Shaping a nanobody against a bacterial universal stress protein

The surface this nanobody covers on a bacterial universal stress protein is an exposed edge of beta sheet with a helix on either side. The edge offers backbone hydrogen bonds and hydrophobic patches, while the helices carry lysines and glutamates. None of the binders here has been made or assayed, so structures and outcomes alike are computed.

Target: MTWLQKNRVLVPIDFSEESFAALNPAREFVQDSSQLYVLHVLSHLHPAEPGVVWNTIDDETRKKHAQEALYERLKNSEYQGAHLGILVGDPSSKIIDYAQEINADLIVIPSHGRTGLSRFFLGSVAERVIRFAHCPVVVLRK

Starting nanobody: EVQLVESGGGVVQPGGSLRLSCVASRIDFRYRHFAWYRQTPGNQRDWLATIFTDGSTVYADSVKGRFTVSRDNAKNTVYLQMNSLRPEDTALYYCRDITLDYWGQGTLVTVSS

Modelled complex:
């Protein structure tokens, strides 16, 4: 029985220290960092009308910069070898879909609780991921 | 500029087979995961299969056992082998780099008598 042993663990990252800290407990579910799938979702730029071409160009540059930033953050860490992905769209929707597309068997996310009163609120991304993901979700509180 | 170009679509009888190709250019192919999707008119794109950098694969239940995805890193090409085709497989088929979210333009598959 190996519920605690996972094969593909998805860890969404928003470049906050709390999101990167989620890699530590996520790593404990797998045997190797190559079983970690790190995803950052860039929100859509609101196109100035008439600007579809603008959005396409801007997204390409944004993806390259985000990929470089994520790689640089992780290349000399204990999470070297994790798969890195950058998608554009609504964070909760992309996380949910991506988990299915990689056949993730666990998603690990922070709750994004805030100091004081906000520590009782679950972030809207985490709430939607919990509701709609096809696999178990671990929500980390700090 | 990154390009993904699908080919191999066409008209085939029910029960027949087709092999789709997706050639990637200006992409670091060996570090990318790829997926196939299909779309019928008036519907969202449906995910079909994913192939990872190490060659391992995942399939949607609707195509498991009939479709096989593969990759050739030397040719920067992803393949979708479709067997036992049915009329409901008629769709526009897309490949996608799901690591950095690039889409091809699609290739049409028609399954009809």

Numbering runs sequentially along each chain, without an antibody scheme. At the start, the binder's CDR3 lies along the target strand around Ile86 and reaches the helix bearing Lys63. Its CDR2 and framework meet the other helix around target Glu101.

The first trial puts lysine in place of binder Ile98 and threonine in place of Asp101. The isoleucine grazes target Leu87, Tyr98, Glu101 and Ile102; the aspartate rests on Leu87 and hydrogen bonds to Lys63 and the Val88 backbone. Our model estimates that the pair sharply diminishes binding, and the starting design stays. No reliable pose emerges. Adding positive charge and removing negative charge near the target's lysines may be costly.

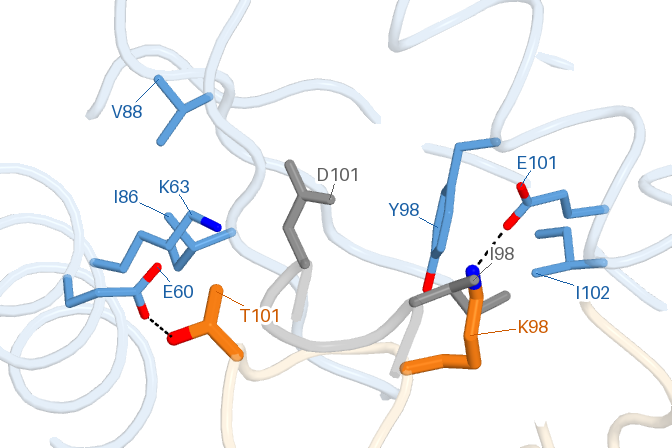
Lysine at binder 98 and threonine at 101 near target Lys63, Val88 and Glu101, with old side chains gray, new ones orange and target residues blue. In every panel, a dashed line is a polar contact in that particular model; the discussion ignores those that don't recur across predictions.

Next comes phenylalanine in place of binder Tyr102, which packs against target Glu60 and Lys63. This variant is predicted to lose much of its affinity and is dropped. The ring keeps its contacts, though binder His33 slips off target Tyr37. That hardly explains so large a loss, but a polar tip may suit these charged neighbours better.

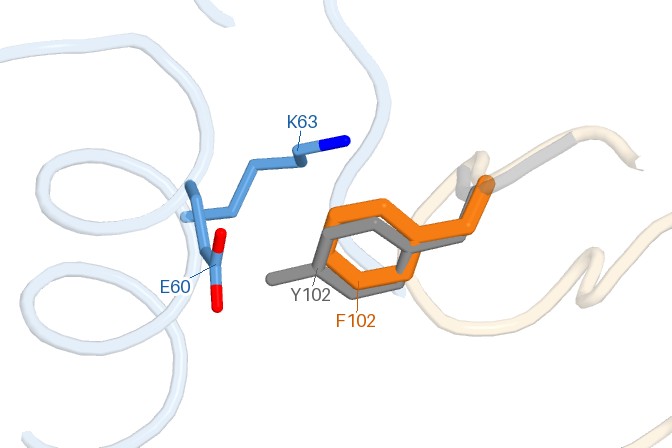
Phenylalanine in place of binder Tyr102, beside target Glu60 and Lys63.

The third trial combines glutamine in place of binder Phe52 with phenylalanine in place of both Ile98 and Tyr102. Phe52 lies against target Arg8, Tyr37 and Ile102, Ile98 makes only glancing contact, and Tyr102 meets Glu60 and Lys63. Our model suggests that the set severely hinders recognition, so it is left behind. The binder cannot be placed with confidence. Losing the ring at 52 may hurt, but the replacement at 102 is already damaging alone.

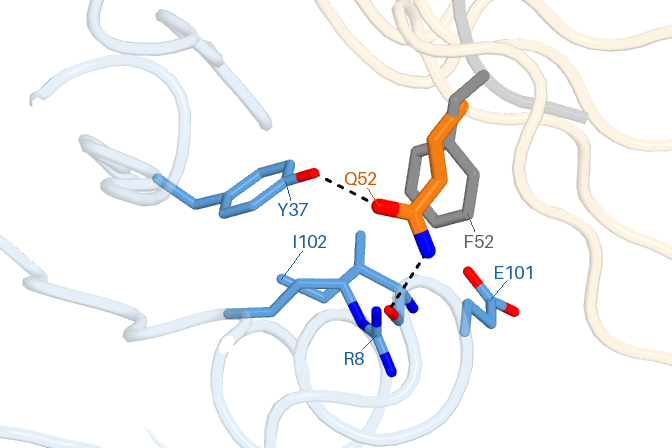
Glutamine in place of binder Phe52, with target Arg8, Tyr37 and Ile102.

The fourth puts lysine in place of binder Arg96, proline in place of Leu100 and leucine in place of Tyr102. The arginine forms a salt bridge with target Glu101, close to the like-charged Lys94. Leu100 packs against Gln67 and Ile86 while its backbone bonds to Lys63, and Tyr102 leans on Glu60 and Lys63. Estimated binding falls steeply, with no dependable pose, and the starting design stands. Proline could distort the loop, though its share cannot be separated out.

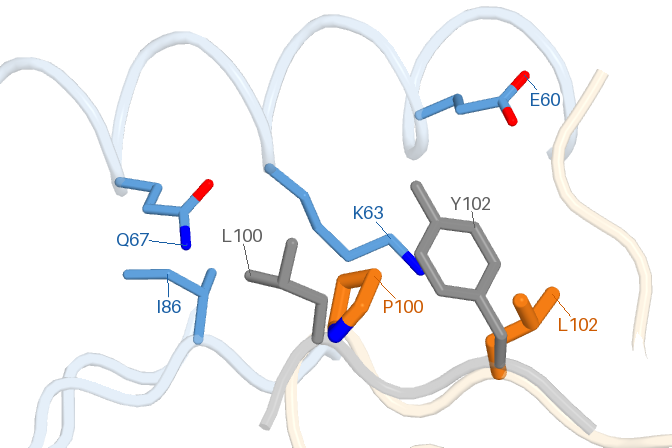
Proline at binder 100 and leucine at 102, laid onto the earlier pose near target Glu60, Lys63 and Ile86.

Now we try tryptophan alone in place of binder Leu100, the residue resting on target Gln67 and Ile86. The tryptophan variant has far lower predicted affinity and is discarded. It keeps the leucine's contacts and even reaches target Leu84, so the contacts do not account for the loss. Perhaps a broad, rigid ring fits awkwardly between helix and strand.

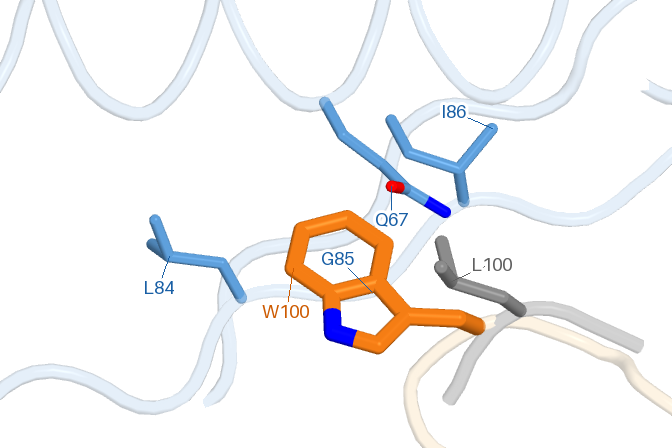
Tryptophan in place of binder Leu100, near target Gln67, Leu84 and Ile86.

The sixth trial places glycine at binder Thr99, which pairs backbone to backbone with target Ile86. Our model suggests that this greatly hinders recognition, and the threonine stays. The backbone bond survives, but binder Leu100 leaves target Ile86 and binder Asp101 loses its bond to Lys63. Threonine favours an extended backbone, so glycine probably loosens the loop.

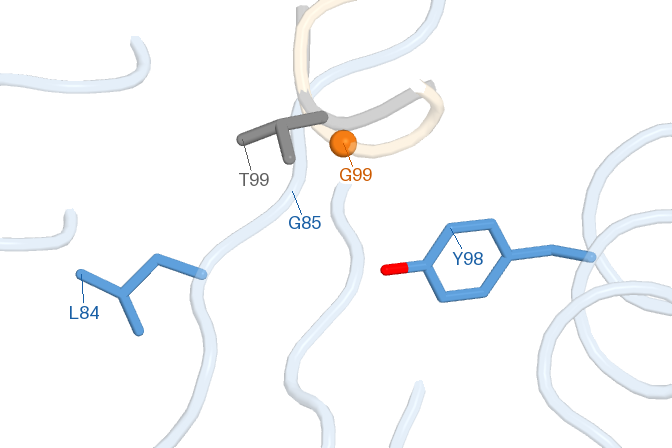
Glycine in place of binder Thr99, by target Leu84, Gly85 and Tyr98.

Then comes valine in place of binder Thr53, which only brushes target His83. Our model estimates that it diminishes binding, and it is not kept. Valine, nearly the same shape, brushes His83 just as lightly, so the contacts offer no explanation.

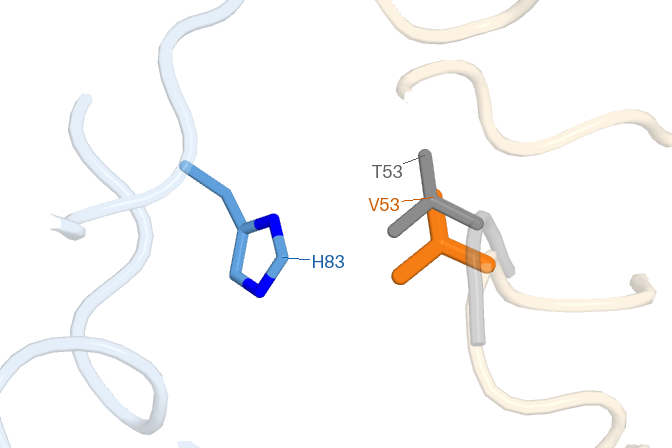
Valine in place of binder Thr53, next to target His83.

The eighth trial puts asparagine in place of binder His33 and lysine in place of Arg96. The histidine packs against target Tyr37 and His83 and hydrogen bonds to the latter; the arginine bridges to Glu101 beside Lys94. This variant gains predicted affinity and becomes the best design so far. Asn33 keeps the bond to His83 without the packing, and Lys96 keeps the salt bridge without crowding Lys94. Binder Asp101 now pairs with target Lys94 and binder Ile98 settles on target Glu101, while the bonds from binder Ser56 to Arg8 and Asp101 to Lys63 disappear. Better charge pairing may help, but neither replacement is tested alone.

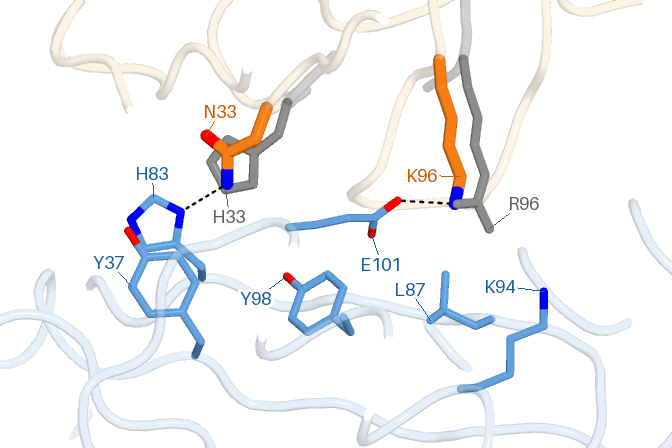
Asparagine at binder 33 and lysine at 96, with target His83, Lys94 and Glu101.

On that design we put proline in place of binder Ile98, phenylalanine in place of Thr99 and histidine in place of Leu100. The old residues touch, respectively, target Glu101, the Ile86 backbone, and Lys63, Gln67 and Ile86. Our model suggests that recognition suffers badly, and the best design so far is unchanged. No trustworthy pose is found; rebuilding this whole stretch may upset its pairing with the target strand.

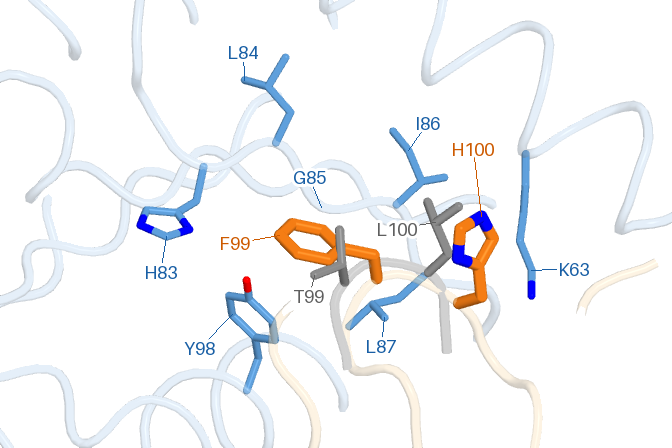
Phenylalanine at binder 99 and histidine at 100, laid onto the earlier pose along target His83 to Leu87.

The tenth trial has tyrosine in place of binder Phe52, which covers target Arg8, Tyr37 and Ile102, and methionine in place of Ile98, which rests on target Glu101. Our model estimates a large drop in binding, and both are dropped. The pose is too uncertain to read. There may be little room for a hydroxyl at 52, though the methionine could equally be responsible.

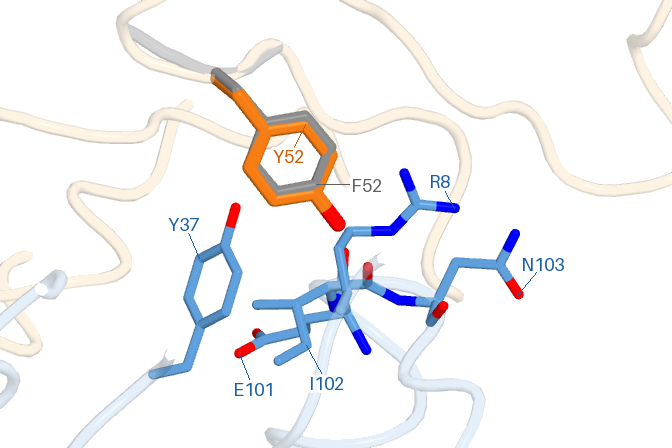
Tyrosine in place of binder Phe52, laid onto the earlier pose near target Arg8, Tyr37 and Ile102.

Next are aspartate in place of binder Thr53, phenylalanine in place of Leu100 and leucine in place of Asp101. Thr53 skims target His83, Leu100 sits on Gln67 and Ile86, and Asp101 lies on Leu87 while pairing with Lys94. The variant is predicted to lose affinity heavily and is set aside. It has no convincing pose. Leucine cannot make the salt bridge, and a ring at 100 may again be awkward.

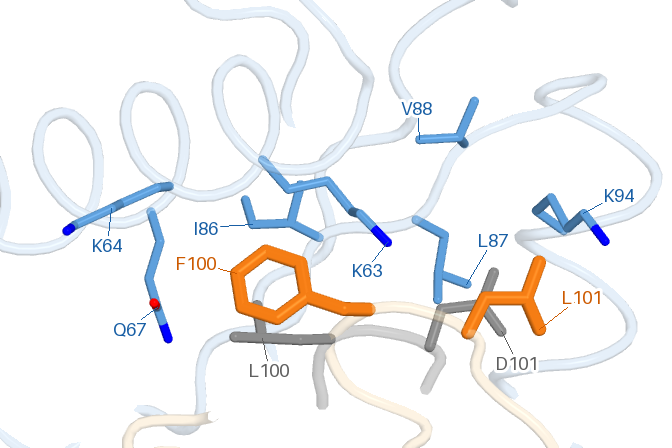
Phenylalanine at binder 100 and leucine at 101, near target Gln67, Ile86 and Lys94.

The twelfth trial puts isoleucine in place of binder Thr50, tryptophan in place of Phe52 and glutamine in place of Tyr102. Thr50 hydrogen bonds to the backbone of target Glu101, Phe52 fills the patch by Arg8, Tyr37 and Ile102, and Tyr102 here packs against and bonds to Glu60. Our model suggests that recognition is strongly hindered, so none is retained. The binder finds no settled position, plausibly because isoleucine lacks the hydroxyl and tryptophan crowds the patch.

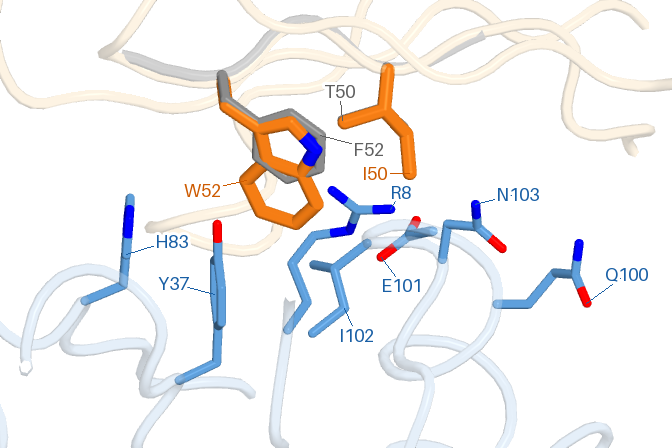
Isoleucine at binder 50 and tryptophan at 52, laid onto the earlier pose near target Arg8, Glu101 and Ile102.

We then try asparagine in place of binder Thr50 and leucine in place of Asp101, residues that engage the target's Glu101 backbone and its Leu87 and Lys94, respectively. Estimated binding is far weaker, and the best design so far holds. Again there is no credible pose. Asparagine can hydrogen bond, but with a different reach, and leucine removes the acid; either might matter.

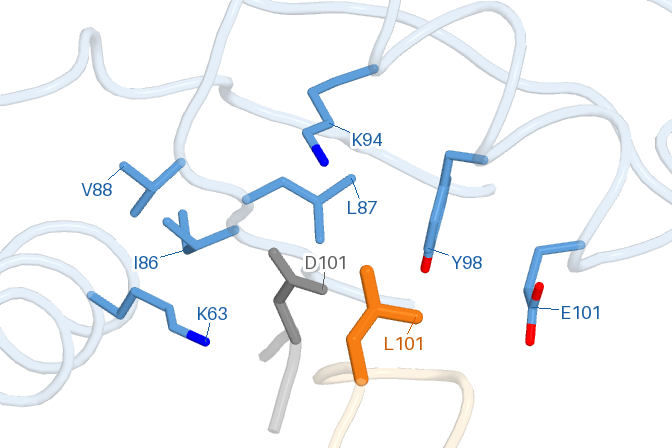
Leucine in place of binder Asp101, near target Leu87, Val88 and Lys94.

The fourteenth trial puts methionine in place of binder Leu100, which touches target Gln67 and Ile86 and bonds through its backbone to Lys63. The methionine variant gains predicted affinity and becomes the best design so far. It preserves those contacts and also packs against Lys63. A slender, flexible chain probably follows this surface better than branched leucine or bulky tryptophan.

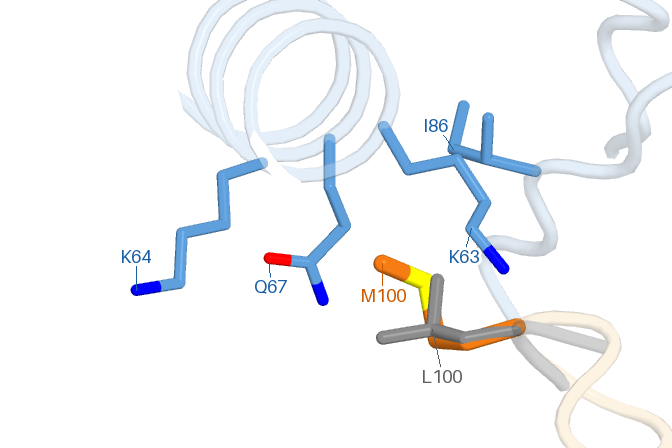
Methionine in place of binder Leu100, with target Lys63, Gln67 and Ile86.

Building on that, we put arginine in place of binder Lys96, histidine in place of Ile98 and aspartate in place of Tyr102. The lysine bridges to target Glu101, the isoleucine packs against it, and the tyrosine now leans on Lys63. Our model suggests that the set enhances recognition, and all three are kept. His98 packs against target Tyr98 and Glu101 and hydrogen bonds to the glutamate, while Asp102 forms a salt bridge with Lys63. Arg96 holds the bridge to Glu101 but is again near Lys94. Binder Asn33 loses its bond to His83, and Asp101 its pairing with Lys94. The new polar contacts probably outweigh these costs, though no single replacement can be credited.

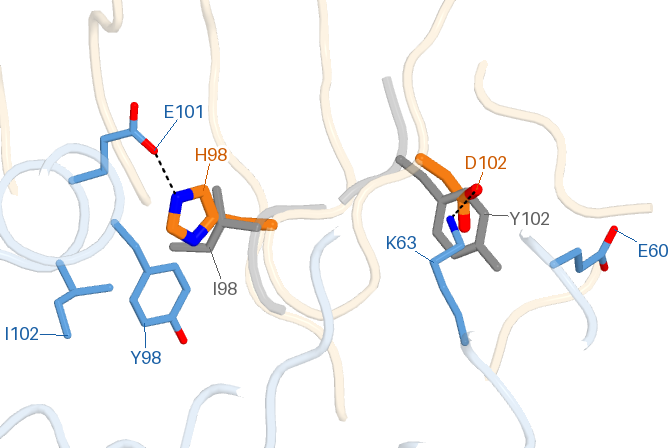
Histidine at binder 98 and aspartate at 102, with target Lys63, Tyr98 and Glu101.

This is the best design overall, with a confidently modelled interface and far better predicted binding than the start. It carries Asn33, His98, Met100 and Asp102, with Arg96 restored.

Final nanobody: EVQLVESGGGVVQPGGSLRLSCVASRIDFRYRNFAWYRQTPGNQRDWLATIFTDGSTVYADSVKGRFTVSRDNAKNTVYLQMNSLRPEDTALYYCRDHTMDDWGQGTLVTVSS

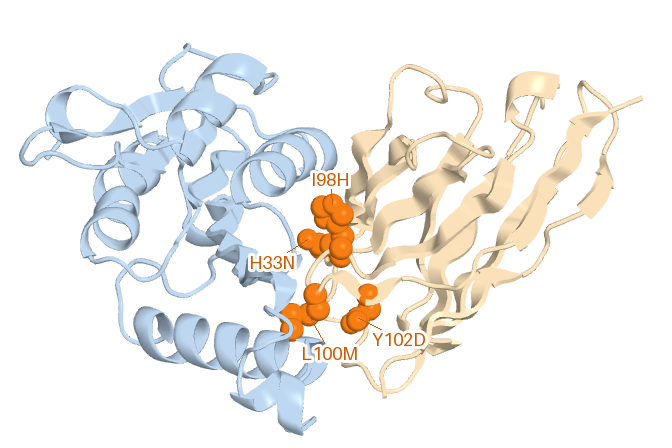
The whole final complex, target pale blue and binder pale orange, with side chains that differ from the start as orange spheres.

The predictions favour a binder that surrounds target Glu101: a positive charge at 96, hydrogen bonds from binder Tyr37, Thr50 and His98, and packing from Trp47. Binder Phe52 covers target Arg8, Tyr37 and Ile102, with Val58 against Asn103. Along the sheet edge they favour threonine at 99, paired with the backbone of target Ile86, and a flexible hydrophobic methionine at 100. Aspartates at 101 and 102 suit the region around target Val88 and Lys63.

They disfavour glycine at 99, tryptophan at 100, phenylalanine at 102 and valine at 53, each of which lowers predicted binding by itself. Replacing binder Thr50, Phe52 or Asp101 also looks risky, although that evidence comes only from combinations.